# Reading a nanobody interface, mutant by mutant

The target is immunity protein 22 of a polymorphic toxin system from Chryseobacterium.

Target sequence: MIFHSKRKFKLWAYTVSHNSLLLRSYLQFPDEEGYSNETSYNIDMEFLFVEYIEVKSALDSISISIMEKEELSVDLKEKFDSFRGKIFEILSGKKKYYIIADSLIIGRNKWVREDRVFNHDLNLHHDEILVSIPH

Starting nanobody (both chains are numbered sequentially): EVQLVESGGGLVQPGRSLTLSCAASGFTFSTDYMGWYRQAPGKQRELVAAIYKKYANYADSVKGRFTISRDNAKNSIYLQMNSLRPEDTALYYCARIEFDDNGDKKYYWGQGTQVTVSS

Predicted starting complex, target first:
Amino acid sequence: MIFHSKRKFKLWAYTVSHNSLLLRSYLQFPDEEGYSNETSYNIDMEFLFVEYIEVKSALDSISISIMEKEELSVDLKEKFDSFRGKIFEILSGKKKYYIIADSLIIGRNKWVREDRVFNHDLNLHHDEILVSIPH
Amino acid sequence: EVQLVESGGGLVQPGRSLTLSCAASGFTFSTDYMGWYRQAPGKQRELVAAIYKKYANYADSVKGRFTISRDNAKNSIYLQMNSLRPEDTALYYCARIEFDDNGDKKYYWGQGTQVTVSS
Repeated sequence: MIFHSKRKFKLWAYTVSHNSLLLRSYLQFPDEEGYSNETSYNIDMEFLFVEYIEVKSALDSISISIMEKEELSVDLKEKFDSFRGKIFEILSGKKKYYIIADSLIIGRNKWVREDRVFNHDLNLHHDEILVSIPH
Repeated sequence: EVQLVESGGGLVQPGRSLTLSCAASGFTFSTDYMGWYRQAPGKQRELVAAIYKKYANYADSVKGRFTISRDNAKNSIYLQMNSLRPEDTALYYCARIEFDDNGDKKYYWGQGTQVTVSS
């Protein structure tokens, strides 16, 4: 697996102009119950050039892997045969979800109202890049 | 126990090439997220290149000059460094990258191999 977190992630934004998808685990404010250093930032998963989306709107505890074609069951090979992007498998609980995209950036930041997908603000920079899978 | 052993560092002239190797043991190599980092004197350790399965990414300063690769049969990663510049002078570290339950990075470091680019 390339990334793991027990935080809750939500389907946050999608834009057709770049086929970009954002899954976000939103930060807590200092006055909120359960606030800690580990919840003081967003974790943003930015998928670019998305071809396929199969996720719930909210995901508890995630592990992410990139699946090679030889790792897929026969049914999944058939289902995904027409796509060109990378197959991101998201394990949440005991259920598997899939996003097919060319690239993934996972970063953390402290943006309250901004993001790089819906707001299209490419001048925004994450405080830390956790994962980078380029096209 | 995780062990990472770098080799292949040395003194080279600007414009020349060098290959670093990192032999890994004590974990399942084929699915791990690994990378090369470097630290110049007086500077913080910085990412040079990372690899997960066959998928690699690079720092902007080395893109097009350096290539990370992986040999699962030898439990090794490599860094091919071409067109070396004096600013590439640093101690180069092999790393295994993990994520804890909070999504924070945890590193397992090798001891490093010195690369010096000088006339």

All structures and outcomes here are computed predictions rather than measurements, and real binding may differ.

## 1. K54Y and Y55I

Problem: In the binder's CDR2 loop, Lys54 forms a salt bridge with target Glu68. Its neighbour Tyr55 hydrogen-bonds to that glutamate and rests against target Ile66, Glu68 and Lys86. What do K54Y and Y55I do?

Solution: Computed binding goes down, so the starting design stays. Tyr54 touches target Glu68, while Ile55 lies against target Ile66, Lys86 and Ile133. Losing the salt bridge and hydrogen bond probably leaves the glutamate's charge less well satisfied.

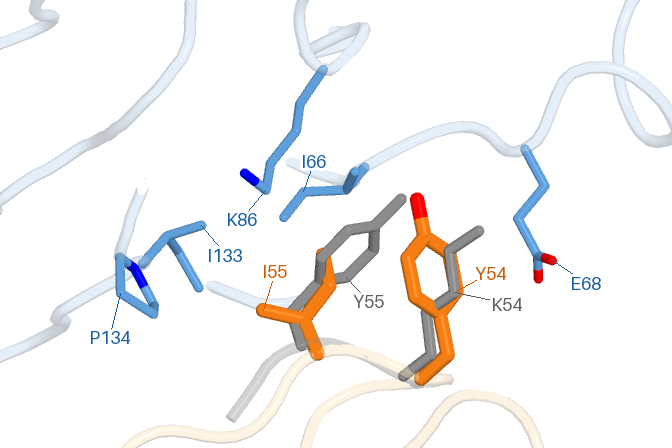
K54Y and Y55I near target Ile66, Glu68 and Lys86, with old side chains gray, new ones orange and target residues blue. Dashes in these pictures mark polar contacts in a single prediction; a bond that most other predictions lack is treated as absent in the text.

## 2. D104L and K105P

Problem: In CDR3, binder Asp104 pairs with target Arg108 and hydrogen-bonds to Tyr41, but sits near the target's negative Glu38. Binder Lys105 touches target Leu130 and hydrogen-bonds to the Ile129 backbone. How do D104L and K105P fare?

Solution: Predicted affinity is higher, and both mutations carry forward. Leu104 settles against target Glu38 and Arg108, and Pro105 keeps the Leu130 contact. Leucine may relieve charge repulsion and proline may stiffen the loop, though their contributions cannot be separated.

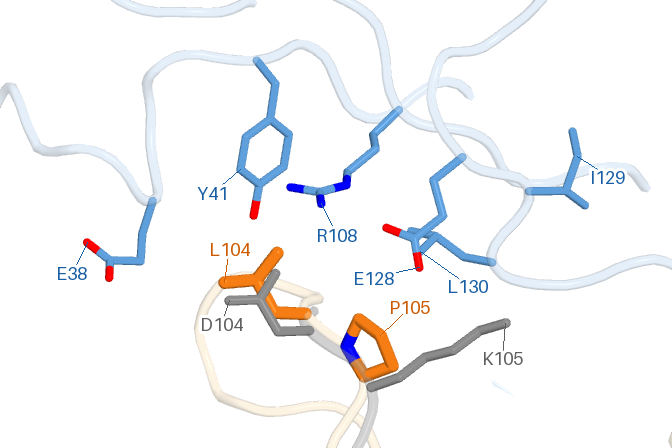
D104L and K105P beside target Glu38, Tyr41, Arg108 and Leu130.

## 3. Y55L and N57L

Problem: Binder Tyr55 spans target Ile66, Glu68 and Lys86. Binder Asn57 touches target Ser132 and Pro134, hydrogen-bonding to the serine's backbone. What follows from Y55L and N57L?

Solution: The pair is expected to reduce affinity sharply relative to the best design so far. Leu55 retains only target Lys86, Leu57 only target Pro134, and binder Lys54 loses its salt bridge. Leucine side chains cannot hydrogen-bond, which likely contributes.

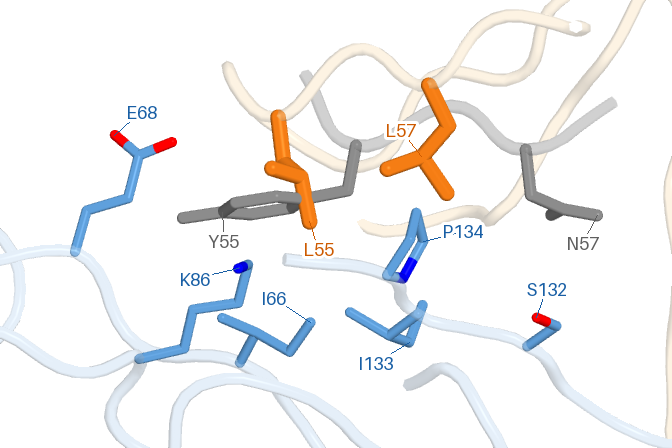
Y55L and N57L with target Glu68, Lys86, Ser132 and Pro134.

## 4. D100E and D101T

Problem: Binder Asp100 only grazes target His4 and Ser5. Binder Asp101 makes backbone hydrogen bonds with target Ser5 and Lys6, plus a salt bridge to that lysine. What happens with D100E and D101T?

Solution: Computed binding drops steeply. Glu100 stays peripheral, while Thr101 keeps the backbone pairing with target Lys6 but loses the salt bridge and the Ser5 bond. The missing charge is a plausible cause, although neither mutation is tested alone.

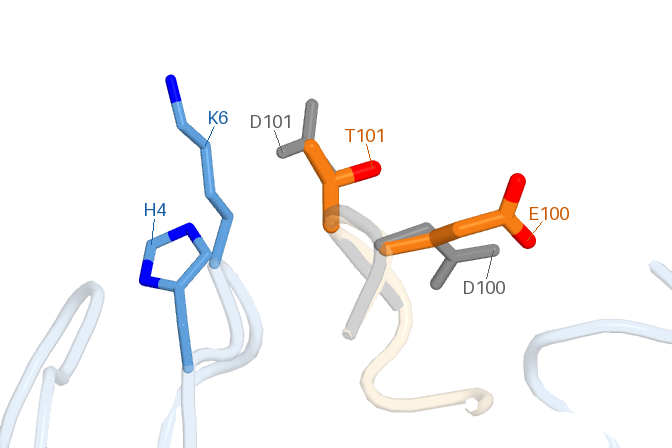
D100E and D101T near target His4 and Lys6.

## 5. Y55L

Problem: Binder Tyr55 lies across target Ile66 and Lys86 while hydrogen-bonding to Glu68. What does Y55L do by itself?

Solution: Predicted affinity is much lower. Leu55 still meets target Ile66 and Lys86 but no longer engages Glu68. This isolates position 55 and suggests that hydrophobic bulk cannot replace tyrosine's flat ring and hydroxyl.

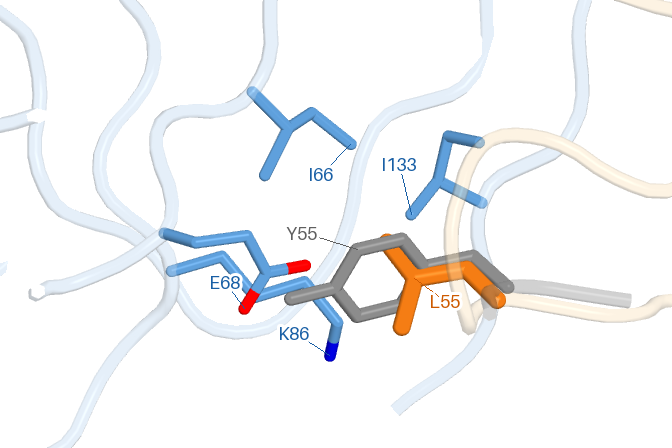
Y55L among target Ile66, Glu68, Lys86 and Ile133.

## 6. Y33K and N57D

Problem: Binder Tyr33, in CDR1, lightly brushes target Ile2 and Leu130 through Ser132. Binder Asn57 contacts target Pro134 and hydrogen-bonds to the Ser132 backbone. How do Y33K and N57D affect the design?

Solution: Computed binding falls a long way. Lys33 hydrogen-bonds to the target's Leu130 backbone, but Asp57 loses its hydrogen bond and most of its contact. The new charges may shed water without enough compensation.

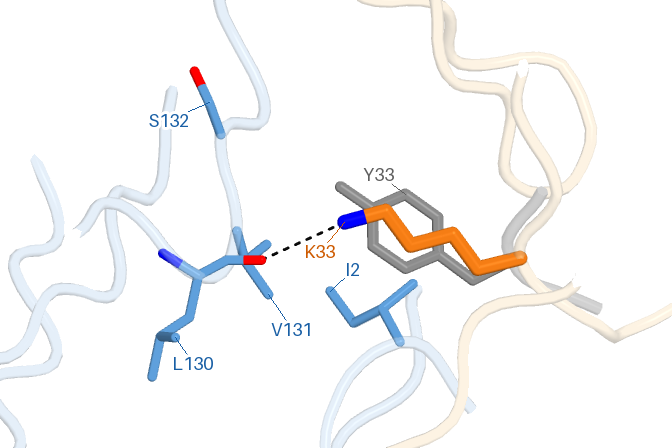
Y33K beside target Ile2, Leu130, Val131 and Ser132.

## 7. F99E and G103R

Problem: Binder Phe99 sits on a hydrophobic patch of target Ile2, Phe3, Leu130 and Val131. Binder Gly103 skims target Phe3 through Ser5, Ile43 and Leu130. What comes of F99E and G103R?

Solution: A large loss of affinity is expected. The mutant cannot be placed reliably on the target, so its contacts are unknown. Charge on an oily patch, or crowding where glycine was, could be responsible.

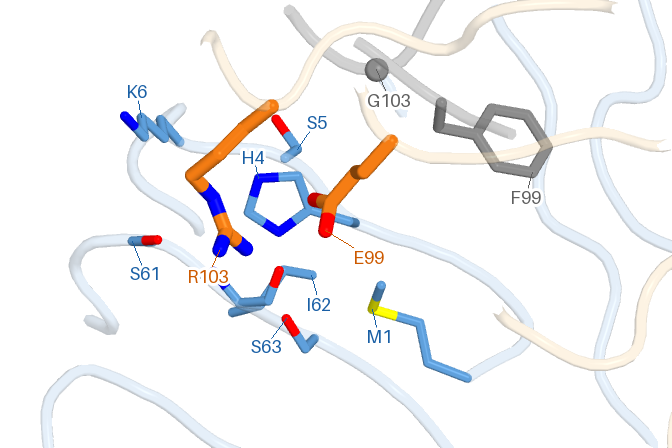
F99E and G103R overlaid on the earlier design's pose, near target His4, Ser5 and Ile62.

## 8. F99K and D101Y

Problem: Binder Phe99 covers that same patch, and binder Asp101 pairs with target Lys6. What about F99K with D101Y?

Solution: Predicted affinity is far lower, and the modelled arrangement is too uncertain to read. Removing both a hydrophobic ring and the target lysine's charge partner is a reasonable explanation.

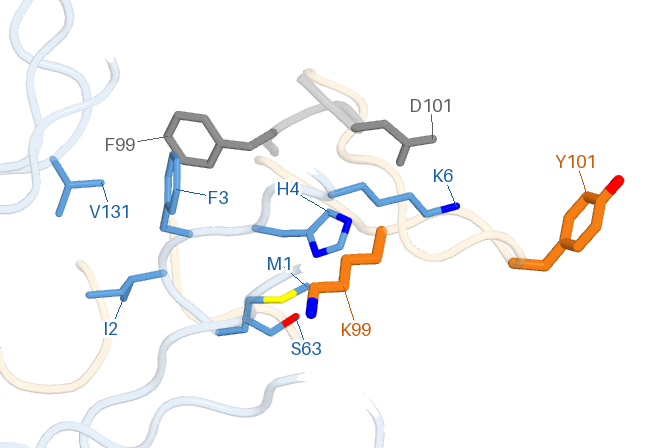
F99K and D101Y overlaid on the earlier design's pose, near target Phe3, Lys6 and Val131.

## 9. Y55F and F99Y

Problem: Binder Tyr55 hydrogen-bonds to target Glu68, while binder Phe99 contacts target Ile2, Phe3, Leu130 and Val131. Y55F removes a hydroxyl and F99Y adds one. What is the net effect?

Solution: Computed binding goes down. Phe55 loses target Glu68, and Tyr99 gives up target Ile2 while gaining a hydrogen bond to the Leu130 backbone. This fits a role for the Tyr55 hydroxyl, though either mutation could carry the cost.

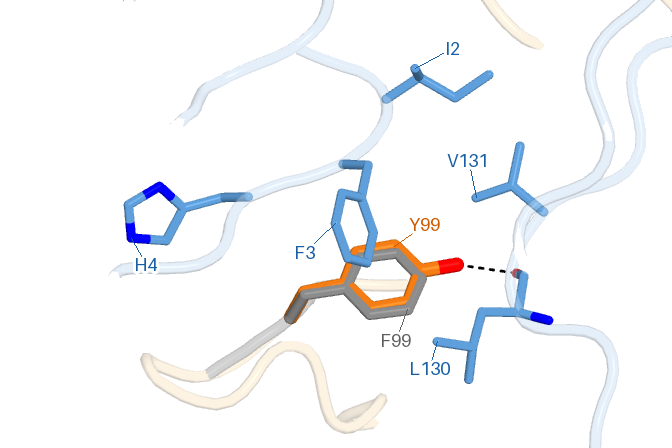
F99Y with target Ile2, Phe3, Leu130 and Val131.

## 10. Y33N and G103W

Problem: Binder Tyr33 makes glancing contact around target Ile2 and Val131, as binder Gly103 does around target His4. Where do Y33N and G103W lead?

Solution: They are expected to reduce affinity greatly, and no dependable complex emerges. Tryptophan may not fit glycine's space, but losing the ring at position 33 could also matter.

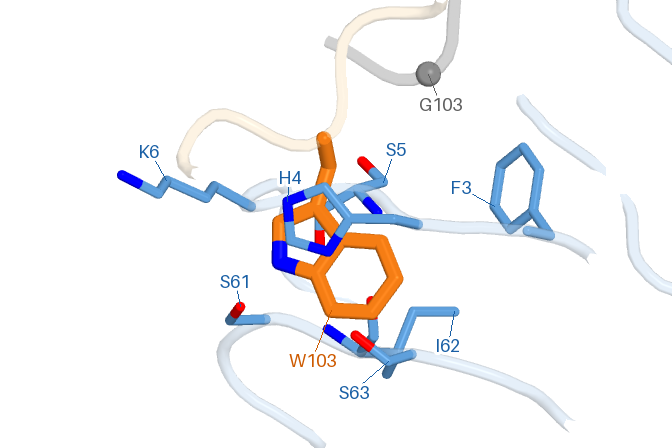
G103W overlaid on the earlier design's pose, near target Phe3, His4, Ser5 and Ile62.

## 11. N102D and P105M

Problem: Binder Asn102 leans on target Glu38, and binder Pro105 on target Leu130. What changes with N102D and P105M?

Solution: Computed binding goes down sharply. Both contacts persist, but binder Leu104 leaves target Arg108, and binder Asp101 swaps its bond to target Ser5 for one to His4. An acid beside Glu38, or the loss of proline's rigidity, may unsettle the loop.

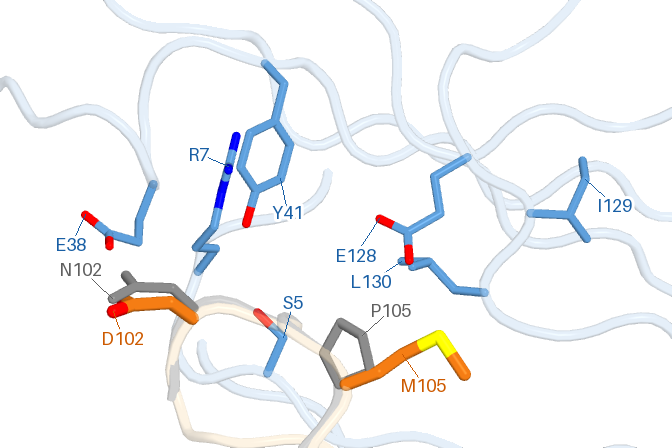
N102D and P105M near target Glu38, Glu128 and Leu130.

## 12. E98D

Problem: Binder Glu98, in CDR3, has no consistent target contact. E98D keeps its charge and shortens it by a carbon. Does that matter?

Solution: Computed binding goes up, making this the best design so far. Asp98 hydrogen-bonds to target His4. Binder Phe99 gains a backbone hydrogen bond to that histidine while losing target Ile2, and binder Thr31 pairs backbones with target Met1. The shorter acid seems to seat the binder better along the target's N-terminal strand.

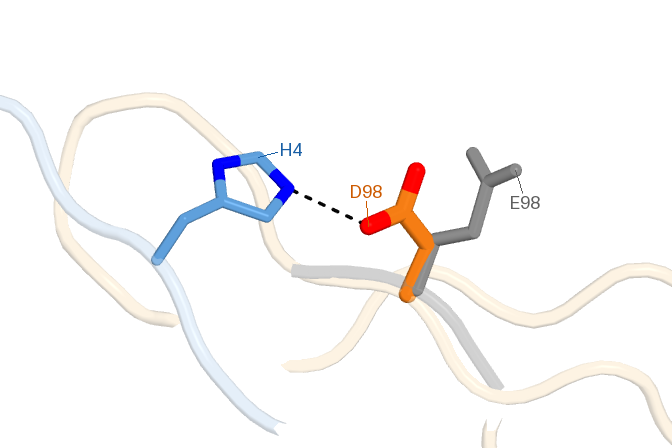
E98D beside target His4.

## 13. D32A and Y107N

Problem: Binder Asp32, in CDR1, has no regular partner on the target, and binder Tyr107, in CDR3, just brushes target Glu128. What do D32A and Y107N bring?

Solution: They are expected to enhance affinity, and both are kept. Neither new residue holds a target contact, and binder Tyr52 and Asn57 lose hydrogen bonds to the target's backbone. The contacts do not explain this gain.

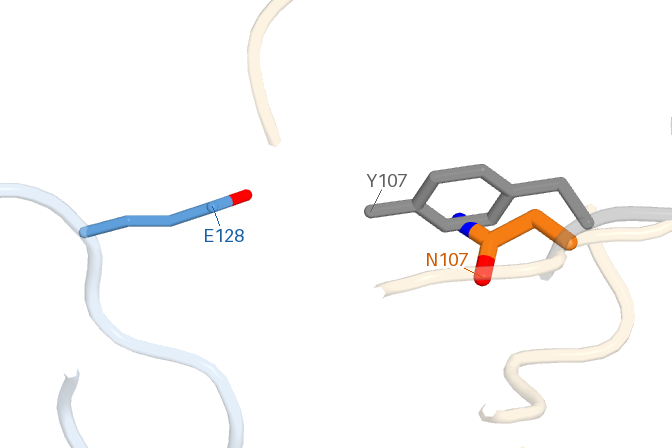
Y107N near target Glu128.

## 14. N102F

Problem: Binder Asn102 rests against target Glu38. How does N102F compare?

Solution: Predicted affinity is essentially unchanged, so asparagine stays. Phe102 reaches target Arg7 and Thr39 as well as Glu38, but this polar loop surface may offer a hydrophobic ring little reward.

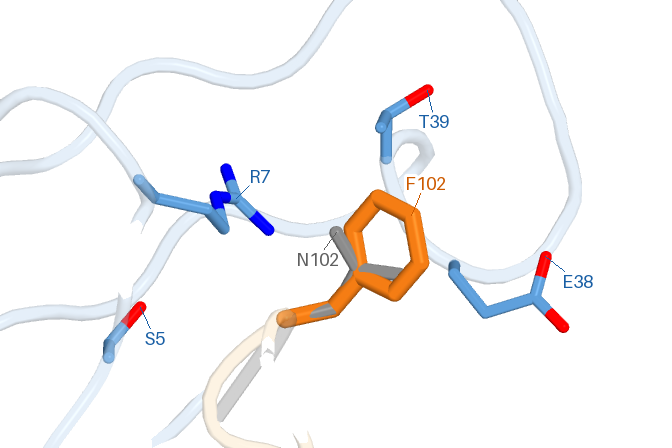
N102F with target Arg7, Glu38 and Thr39.

## 15. F99S

Problem: Binder Phe99 now touches target Phe3, Leu130 and Val131, with a backbone hydrogen bond to His4. What does F99S do?

Solution: Computed binding declines. Ser99 keeps target Phe3 and adds a hydrogen bond to the His4 backbone, but loses Leu130 and Val131. The extra bond apparently cannot repay the lost hydrophobic coverage.

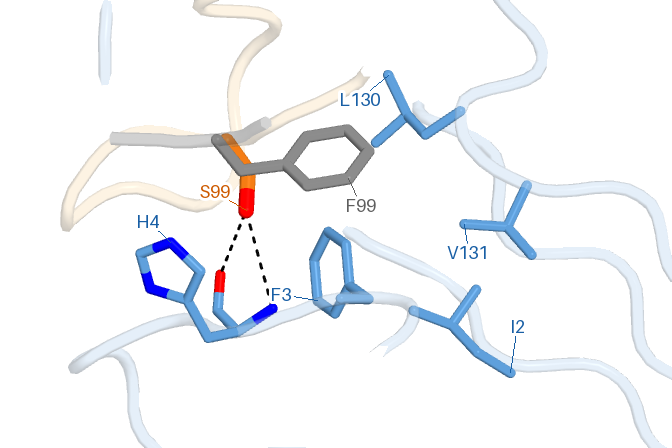
F99S among target Phe3, His4, Leu130 and Val131.

## 16. N102D and N107L

Problem: Binder Asn102 touches target Glu38, while binder Asn107 has no lasting target contact. How do N102D and N107L fare?

Solution: Predicted affinity is lower. Leu107 also finds no partner, and Asp102 puts a negative charge close to target Glu38. Repulsion is the likeliest reason, though N107L may contribute.

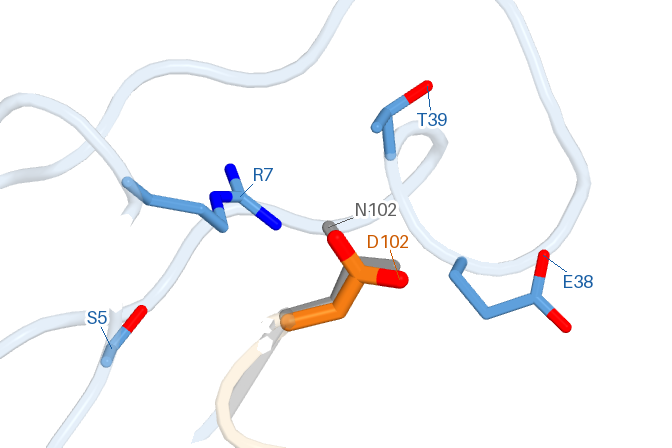
N102D near target Arg7, Glu38 and Thr39.

## 17. F99Y and L104H

Problem: Binder Phe99 covers target Phe3, Leu130 and Val131, and binder Leu104 lies against target Glu38, Tyr41 and Arg108. What results from F99Y and L104H?

Solution: This mutant is expected to reduce affinity. Tyr99 hydrogen-bonds to the target's Leu130 backbone but loses Val131. His104 hydrogen-bonds to target Arg108 but loses leucine's packing. Both exchange packing for polar bonds, seemingly a poor trade overall.

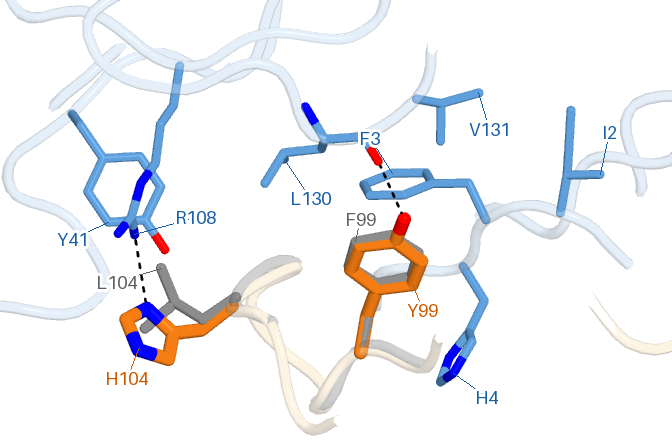
F99Y and L104H with target Phe3, Tyr41, Arg108 and Leu130.

## 18. N102D and P105M

Problem: Binder Asn102 and Pro105 still meet target Glu38 and Leu130, respectively. What do N102D and P105M do with E98D, D32A and Y107N in place?

Solution: Computed binding goes down. Met105 reaches target Glu128 as well as Leu130, but Asp102 sits near the like-charged target Glu38, and binder Tyr55 loses target Ile133. Repulsion or a looser loop may outweigh the added contact.

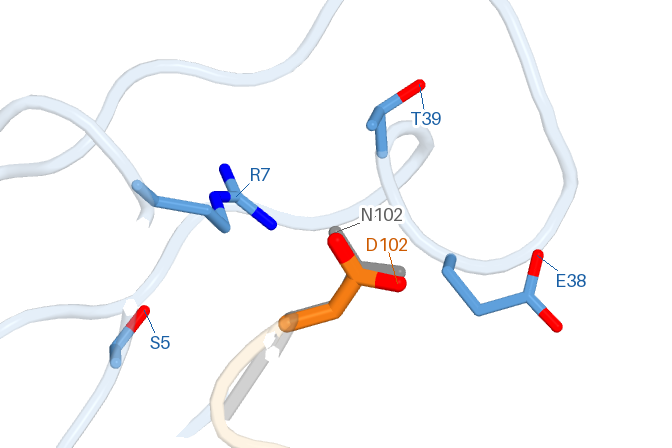
N102D beside target Ser5, Arg7, Glu38 and Thr39.

## What this target wants

The best design overall is mutant 13, which carries D32A, E98D, D104L, K105P and Y107N. Its predicted affinity is far higher than the starting design's, and its interface is modelled with confidence.

Final sequence: EVQLVESGGGLVQPGRSLTLSCAASGFTFSTAYMGWYRQAPGKQRELVAAIYKKYANYADSVKGRFTISRDNAKNSIYLQMNSLRPEDTALYYCARIDFDDNGLPKNYWGQGTQVTVSS

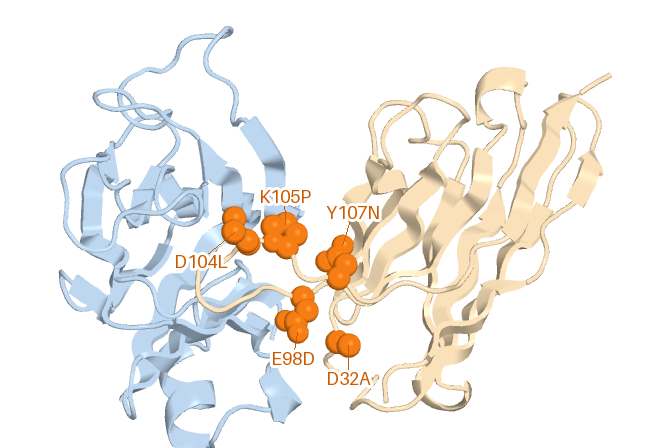
The final complex, with the target pale blue, the binder pale orange and side chains that differ from the start as orange spheres.

The predictions favor aromatic anchors at binder positions 55 and 99. Tyr55 combines packing with a hydrogen bond to target Glu68, while Phe99 covers target Phe3, Leu130 and Val131. Beside Tyr55, binder Lys53 and Lys54 pair with target Glu71 and Glu68.

In CDR3, they favor short acids at 98 and 101, facing target His4 and Lys6, and leucine with proline at 104 and 105. Binder position 102 accepts neutral asparagine or phenylalanine. Ala32 and Asn107 in the binder are favored together, for unclear reasons.

The clearest substitutions to avoid are leucine at 55 and serine at 99. Paired mutations also argue, less directly, against charge at 99, bulk at 103 and acids near target Glu38. An added hydrogen bond or a wider contact does not by itself ensure higher predicted affinity.